Mutating a minibinder against a bacterial NADPH-dependent FMN reductase-like domain-containing protein

Target sequence: MKKVIAFGASTSSKSINKQLATFAASLIENAETEVLDLNDFLAPLYSEDEEAKGFSENVKSFKSKLDSADAFIISVAEHNGNFTSAFLNLYDWTSRLDRNIFGDKPVLLMSTSPGGRAASSAFGIAKAGFPHMGAQIVAEYSLGTFYDNFSDGKISNEEESNKLLVEVKKLQSKL

Starting binder sequence: RLTAEELIDRAEFFLDNGIDPEQALATLEEILARARASGDPDERARLMDAYRKYMPGLERWMRNR

A model of the two together, with the target as the first chain:
């Protein structure tokens, strides 16, 4: 059976991007899904000096999880126009372990925010950068005004929910 | 002093950044104050539309931190 790994690219305990990624994963049919919590993979702040000491078990574990997947659902969070620091740090560490982070696998790239732009800056950074790290971005979805459109673990707006389902099916078609 | 468009842009920036809901709140409160003081009906409508669009979600965000 194929496996999809999903995560929100943040470490907030109430991460809205984790919530959206979790919902998107729930729409997957005929595949195993696993939602990661990035708090399980914390690592010291990346530097060349820290790399010279070796890779932490958390970084190795994160890459091992990614290697087990046949596809990804990733919802990126935005802090100050960039990735969150926690995700960027893990992304940097993982890229040093193996630049082919996503193993040339298909990705549904997502984002959400409380605002109308739906973290478009972080989304753009990921869309530009992830293909260099072995991502095949085959589907995209962004949810603006998260708190107006998401409650009780699901997108509450039917039109938006149907849009996400279309993108999930695009991802599924590449499994 | 920011234009109405710049003020709305500032609110959207802080709303998209999951680190500073307090600055998003301050910006939306300025949007409301500017709308109430504006003599330009198109400016008032744009500012009020932004306020009404974003304030409820910001309140929920602040409660869920």
């Amino acid at each position: 059976m194929k496996k999809v790994i999903a995560f929100g690219a943040s470490t907030s305990s109430k991460s809205i991007n984790k919530q959206l990624a979790t919902f998107a994963a729930s729409l997957i049919e005929n595949a195993e899904t696993e939602v990661l919590d990035l708090n399980d993979f914390l690592a010291p702040l990346y530097s060349e000096d820290e790399e010279a000491k070796g890779f932490s078990e958390n970084v190795k574990s994160f890459k091992s999880k990614l290697d087990s997947a046949d596809a990804f659902i990733i919802s990126v969070a935005e802090h100050n126009g960039n990735f969150t620091s926690a995700f960027l740090n893990l992304y940097d560490w993982t890229s040093r372990l193996d630049r082919n982070i996503f193993g040339d696998k298909p990705v549904l790239l997502m984002s959400t925010s409380p605002g109308g732009r739906a973290a478009s800056s972080a989304f753009g950074i990921a869309k530009a950068g992830f293909p260099h790290m072995g991502a095949q971005i085959v589907a995209e979805y962004s949810l603006g005004t998260f708190y107006d459109n998401f409650s009780d673990g699901k997108i509450s707006n039917e039109e938006e929910s149907n849009k996400l389902l279309v993108e999930v099916k695009k991802l599924q078609s590449k499994l | 002093r920011l234009t109405a468009e710049e003020l709305i842009d500032r609110a959207e920036f802080f709303l998209d950044n999951g680190i500073d809901p307090e600055q998003a709140l301050a910006t939306l409160e300025e949007i409301l104050a500017r709308a109430r003081a504006s003599g330009d009906p198109d400016e008032r409508a744009r500012l009020m539309d932004a306020y009404r669009k974003y304030m409820p979600g910001l309140e929920r965000w602040m409660r869920n931190r």

All structures and effects on binding described here are computer predictions, not measurements.

Q: Trial 1 changes D to V at position 9 and E to Q at position 12, both in the binder's first helix. How does it compare with the starting design, the first baseline?

A: It comes out behind in the prediction. Both original acids form salt bridges with target R117, and neither replacement is charged. Losing the two together may be the cost, but the variant has no reliable placement on the target, and the mutations' effects cannot be separated.

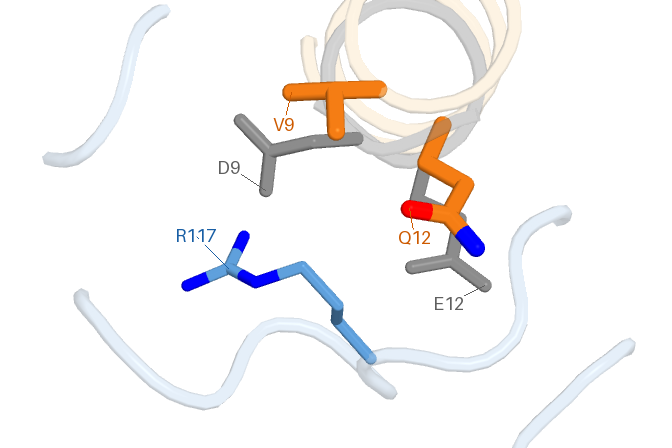
D to V at position 9 and E to Q at position 12 near target R117, with old side chains gray, new ones orange and target residues blue. Dashes in these pictures mark polar contacts in a single prediction; only those that persist from model to model count as bonds in the text.

Q: What does D to V at position 16, further along helix 1, do in trial 2?

A: The design falls far behind in the prediction. Binder D16 lies against target S113, G115 and R117, hydrogen bonding to S113 and the backbone of A118. Valine's side chain cannot make such bonds, which probably explains why no convincing complex emerges.

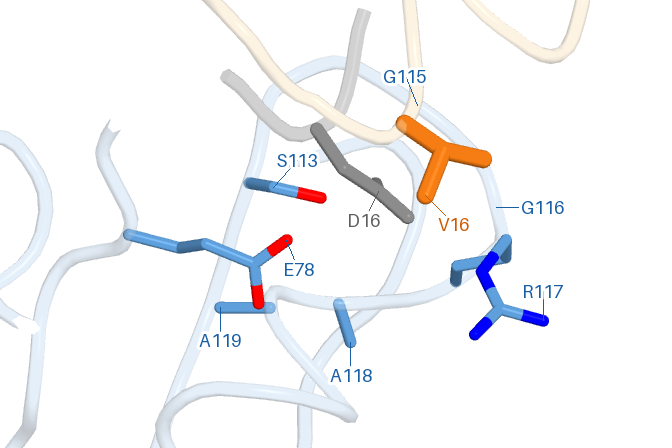
D to V at position 16, with target S113, G115, R117 and A118.

Q: Trial 3 makes E to M at position 12. What follows?

A: The prediction is about level, and the baseline stays. Methionine gives up the salt bridge to target R117 but still rests against it, while binder Y54 loses contact with target G115. This charge seems dispensable, perhaps because binder D9 still pairs with the arginine.

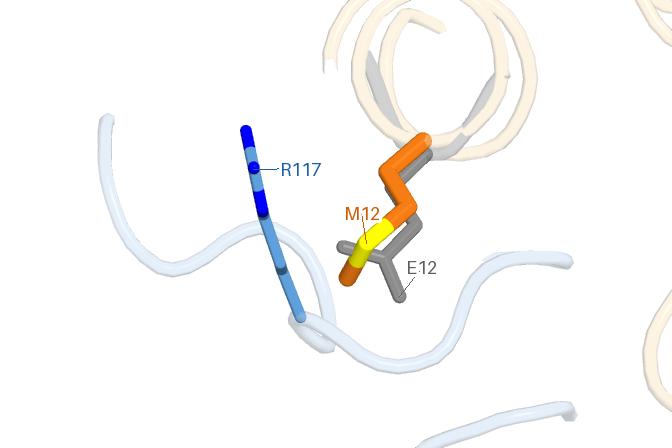
E to M at position 12, beside target R117.

Q: How does L to W at position 15, in helix 1, fare in trial 4?

A: It ends up behind in the prediction. Binder L15 only grazes target S113, P114 and G115, and the tryptophan variant cannot be placed with confidence. A large, rigid ring may not fit so close to this loop.

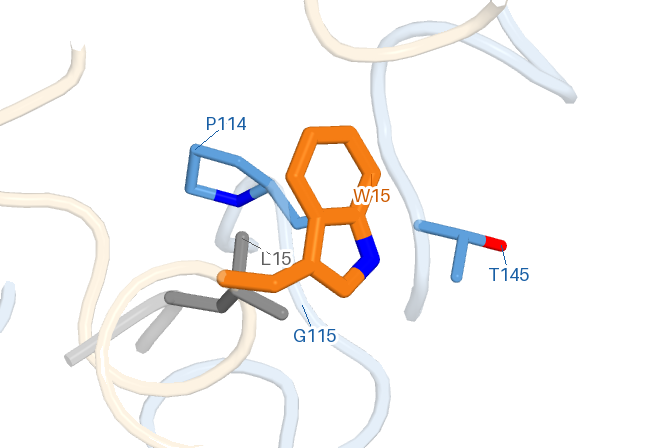
L to W at position 15, with target P114, G115 and T145.

Q: Trial 5 changes G to D at position 18, in the loop after helix 1. What is the result?

A: It comes out far ahead in the prediction and becomes the baseline. Glycine hardly reaches target E78 and H79, whereas aspartate packs against target I16 and P114 and makes a backbone-to-backbone hydrogen bond with E78. Filling this space, and perhaps steadying the binder's loop, appears to outweigh two side effects: binder D16 now sits near the like charge of target E78, and binder Y54 leaves target G115.

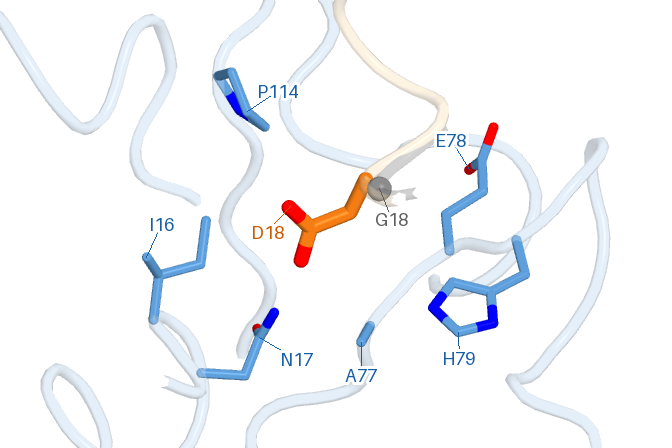
G to D at position 18, with target I16, E78, H79 and P114.

Q: Trial 6 pairs D to W at position 16 with W to Y at position 61, in helix 3. Where does it land?

A: Far behind in the prediction, with no dependable bound structure. In the baseline, binder D16 hydrogen bonds to target S113 and the backbone of R117, A118 and A119, while binder W61 lies against target P114 and Y147. Tryptophan is probably a poor substitute for a small acid in that polar loop, though either mutation could contribute.

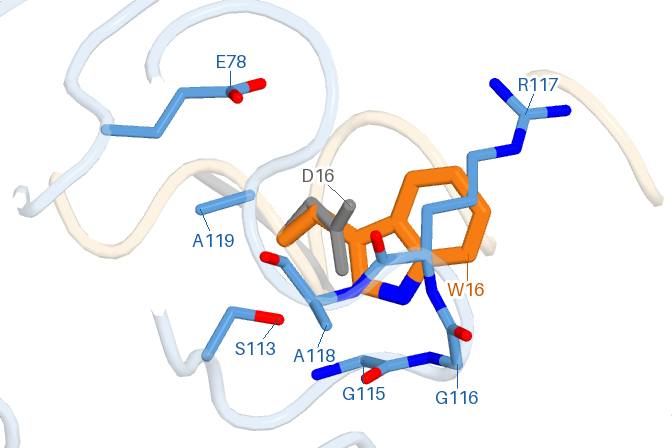
D to W at position 16, laid onto the earlier design's pose, with target E78, S113 and G115 through A119.

Q: What happens in trial 7, with R to M at position 65, the binder's last residue?

A: The prediction puts it behind. Both side chains merely brush target K14, so the local contacts do not explain the result. Elsewhere, binder D16 loses its hydrogen bond to the backbone of target A119, which may play a part.

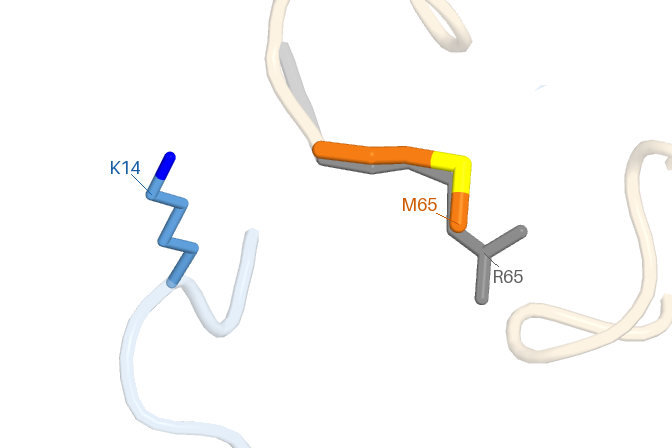
R to M at position 65, near target K14.

Q: Trial 8 changes W to F at position 61. How does it do?

A: It comes out far behind in the prediction. Phenylalanine still meets target P114 and Y147, but binder D16 loses its bond to the backbone of target R117, and binder D18 comes away from target I16. Tryptophan's larger ring may seat the binder so that these other contacts can form.

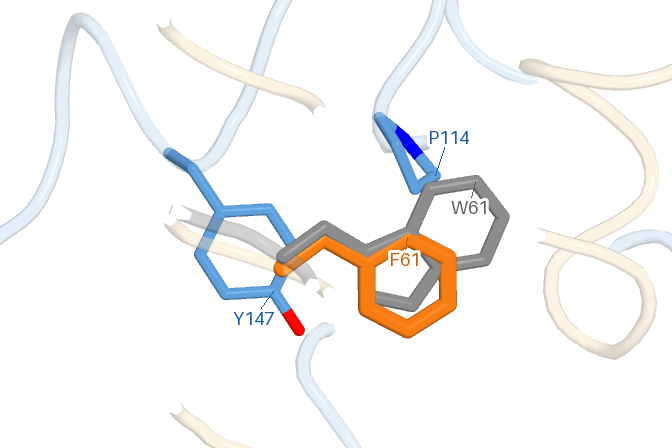
W to F at position 61, with target P114 and Y147.

Q: And R to K at position 60, also in helix 3, in trial 9?

A: The two designs are roughly even in the prediction, and arginine stays. Binder R60 packs against target Y147, hydrogen bonds to its backbone and forms a salt bridge with target D148. Lysine keeps only the packing, suggesting that the polar contacts add little.

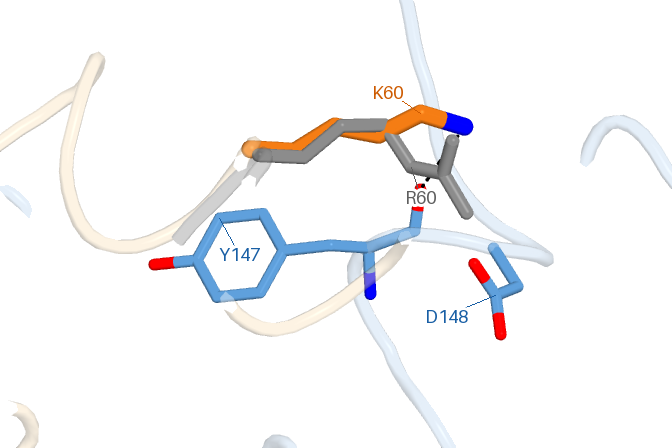
R to K at position 60, with target Y147 and D148.

Q: Trial 10 combines E to G at position 12 and D to L at position 18. What is the effect?

A: The pair lands far behind in the prediction. Glycine loses the salt bridge and most of the contact with target R117. Leucine keeps aspartate's contacts with target I16, P114 and E78, while binder D16 trades its hydrogen bond to target A119 for packing. Glycine may loosen helix 1, or the binder's loop may prefer aspartate; this trial cannot tell which.

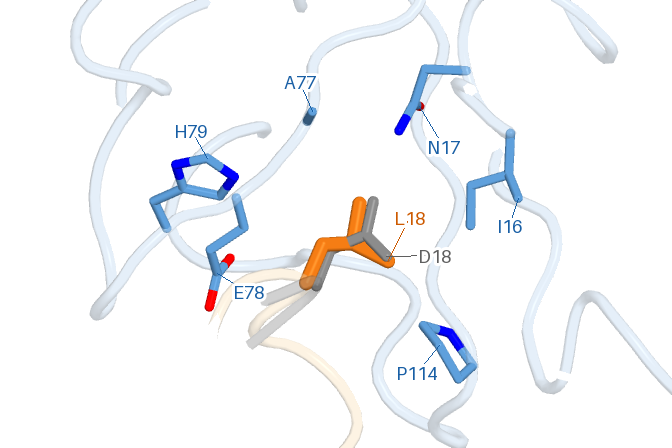
D to L at position 18, with target I16, E78 and P114.

Q: What comes of P to F at position 56, in helix 3, in trial 11?

A: The prediction hardly moves, so proline is kept. Like proline, the aromatic ring only skims target D148 and seems to find no surface to cover. Binder Y54 regains target G115, while binder R60 loses its salt bridge to target D148.

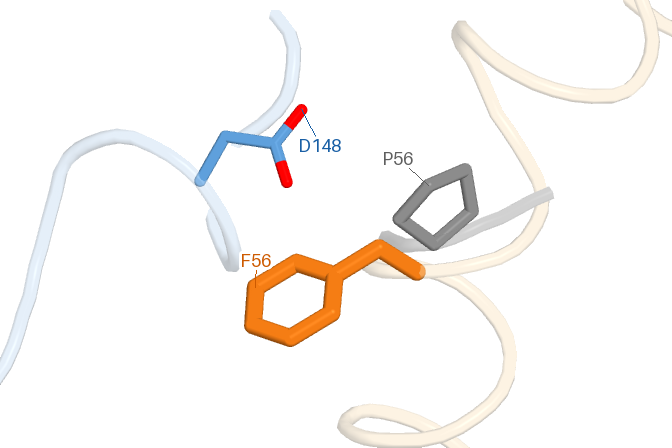
P to F at position 56, near target D148.

Q: Trial 12 makes D to N at position 9 and D to E at position 16. How does it compare?

A: It runs about level in the prediction and is not adopted. Asparagine drops the salt bridge to target R117. Glutamate preserves the hydrogen bonds of binder D16 and adds one to the backbone of target G116, while binder Y54 loses target T145. The target loop appears to accept either acid, although opposing effects of the two mutations could cancel.

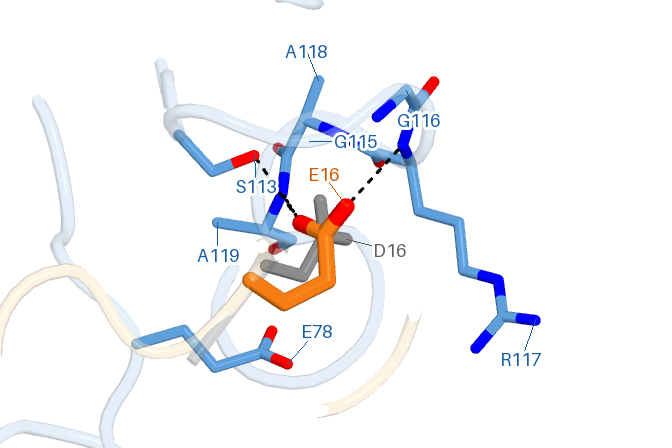
D to E at position 16, with target S113 and G115 through A119.

Q: What about R to G at position 65 in trial 13?

A: It is neither ahead nor behind in the prediction, and the baseline holds. Glycine makes only glancing contact with target K14 and Y147. Since the whole side chain can go, lost charge alone is unlikely to explain methionine's result in trial 7.

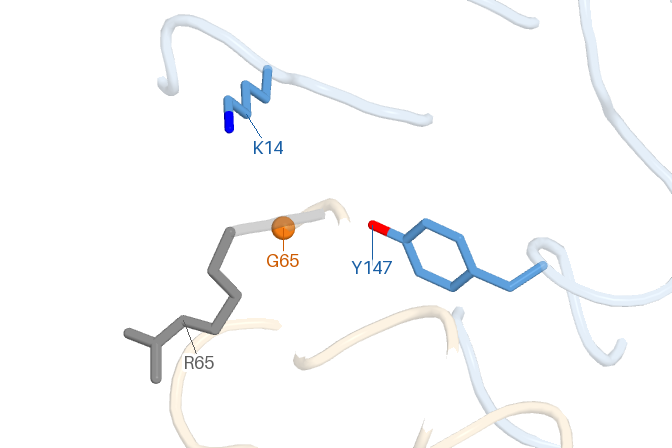
R to G at position 65, with target K14 and Y147.

Q: Trial 14 changes F to Y at position 13, L to M at position 15 and D to E at position 16 in helix 1, plus N to H at position 64 in helix 3. What do they do together?

A: They come out ahead in the prediction, and all four enter the baseline. Binder M15 keeps leucine's backbone hydrogen bond with target G115 and adds packing against P114, perhaps because its flexible chain fits where tryptophan's ring may not. Binder E16 again reaches the backbone of target G116. Binder H64 retains the backbone bond to target K14 and now leans on K14 and Y147. Binder Y13, however, touches target N80 less than phenylalanine does. No single mutation can take the credit.

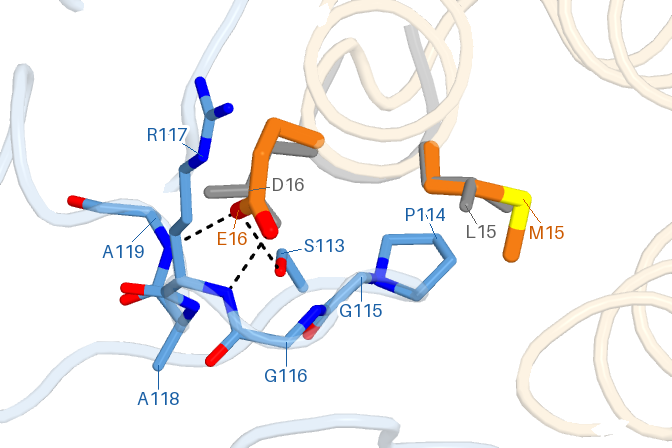
D to E at position 16 and L to M at position 15, with target S113 through A119.

Q: Trial 15 brings Y to T at position 13 and E to K at position 16. How does it turn out?

A: It drops far behind in the prediction, and its placement on the target is uncertain. Binder Y13 has only light contacts to lose, but binder E16 bonds to the target backbone from G116 through A119. Backbone NH groups suit a negative carboxylate and cannot bond in the same way to a positive lysine, making the charge reversal the likelier cause.

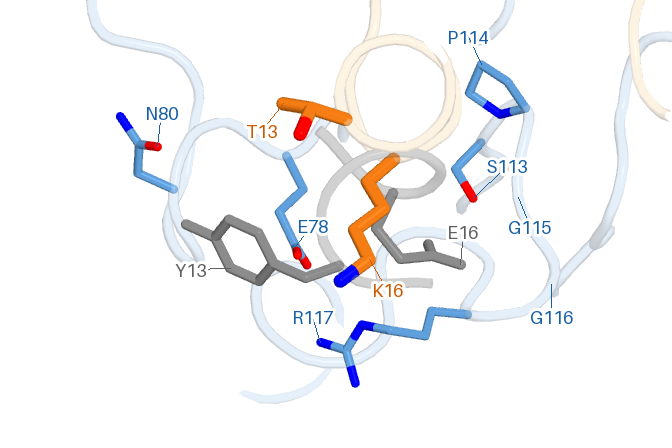
E to K at position 16 and Y to T at position 13, with target E78, N80 and S113 through R117.

Q: How does R to A at position 60 fare in trial 16?

A: The prediction is close to a tie, and the baseline stays. Alanine still touches target Y147 but loses the hydrogen bond to it and the salt bridge to D148. Binder D18 gains a backbone hydrogen bond to target H79. As in trial 9, arginine's polar contacts look optional.

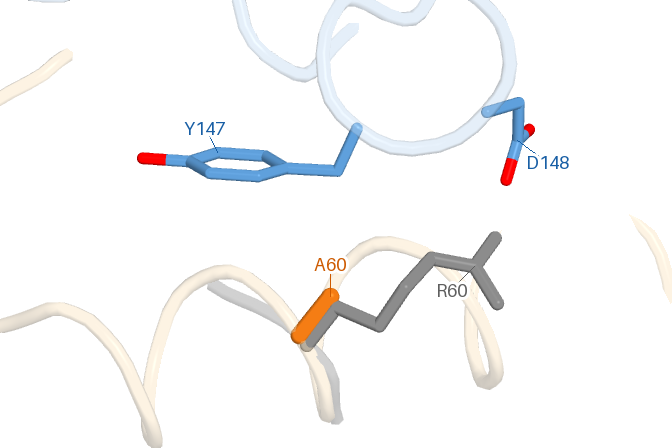
R to A at position 60, with target Y147 and D148.

Q: Trial 17 changes M to K at position 55 and G to I at position 57, both in helix 3. What follows?

A: This design moves ahead in the prediction and becomes the baseline. Position 55 has no lasting target contact before or after. Binder G57 only skirts target Y147 and D148, whereas isoleucine packs against target T145. Elsewhere, binder Y13 settles against target N80 and hydrogen bonds to its backbone, binder M15 shifts from target P114 to G115, and binder R60 loses its bond to target Y147. Isoleucine plausibly fills a gap and firms the helix, but its effect is not isolated from lysine's.

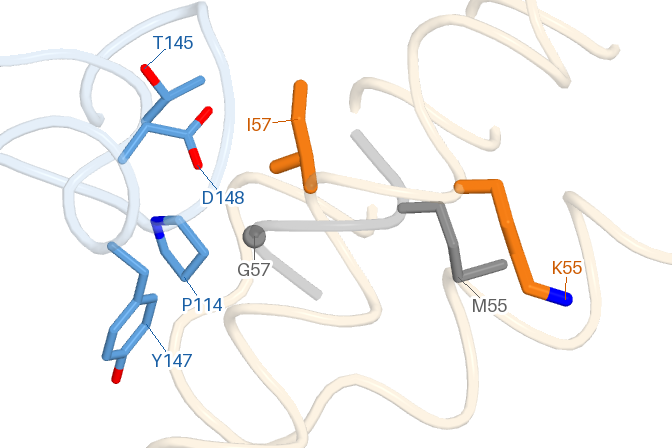
G to I at position 57 and M to K at position 55, with target P114, T145, Y147 and D148.

Q: What does R to E at position 46, earlier in helix 3, do in trial 18?

A: It leaves the design far behind in the prediction, without a trustworthy bound arrangement. Binder R46 makes no consistent contact with the target, so the interface offers no explanation. Reversing its charge might disturb the binder's own fold.

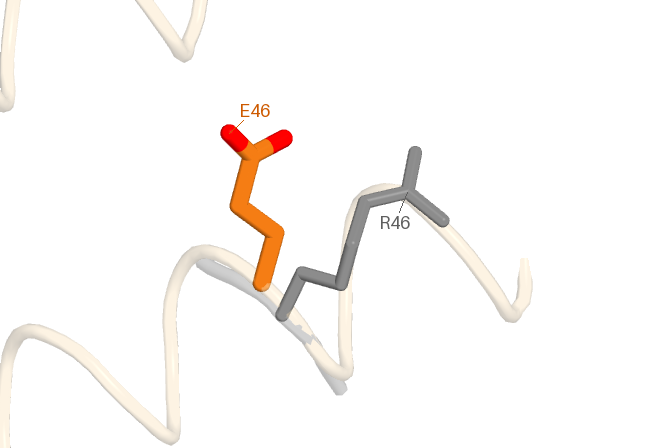
R to E at position 46, with no target residue close enough to be drawn.

Q: Trial 19 joins D to E at position 42, in helix 3, with R to A at position 60. Where does it stand?

A: About level in the prediction, so neither mutation is kept. Neither acid at position 42 engages the target steadily. Alanine gives up arginine's packing and salt bridge with target D148, again suggesting that this pairing matters little.

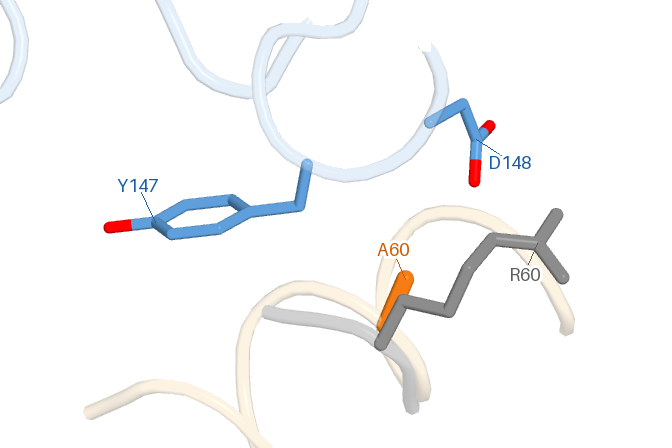
R to A at position 60, near target Y147 and D148.

The best design is the baseline from trial 17, which carries the mutations of trials 5, 14 and 17. It comes out far ahead of the start in the prediction, with a confidently modelled interface.

Final binder sequence: RLTAEELIDRAEYFMENDIDPEQALATLEEILARARASGDPDERARLMDAYRKYKPILERWMRHR

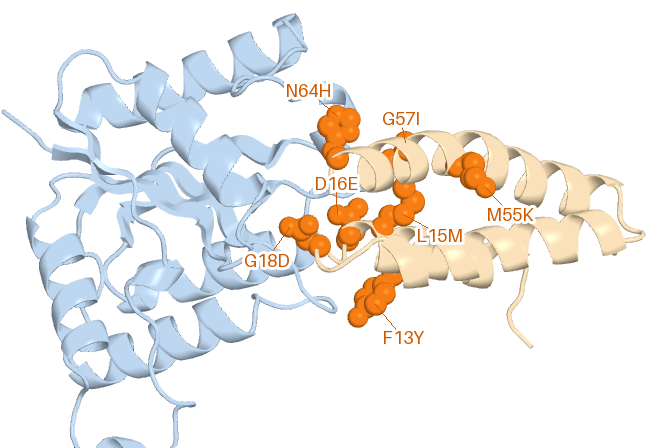
The whole final complex, with the target pale blue, the binder pale orange and the side chains that differ from the start as orange spheres.

The predictions favor a binder anchored on the target loop from S113 to A119. That means an acid, D or E, at binder position 16 to accept hydrogen bonds from the loop, and tryptophan at position 61 to cover target P114 and Y147. They also favor aspartate over glycine at position 18, against target I16, P114 and E78, the clearest gain from a single mutation.

Around this core, the favored design sets binder Y13, N17 and I19 against the target's H79 and N80 patch, a flexible M15 against target G115, a hydrophobic I57 against target T145 and the ring of H64 against target Y147, though their separate contributions are unknown. Keeping an acid at binder position 9 or 12 for target R117 appears useful, while position 60 tolerates lysine or alanine.

The predictions disfavor valine at binder position 16, and probably tryptophan or lysine there too, along with tryptophan at 15, phenylalanine at 61, methionine at 65 and glycine at 12 paired with leucine at 18. They also disfavor glutamate at 46, even though the arginine there has no steady contact with the target.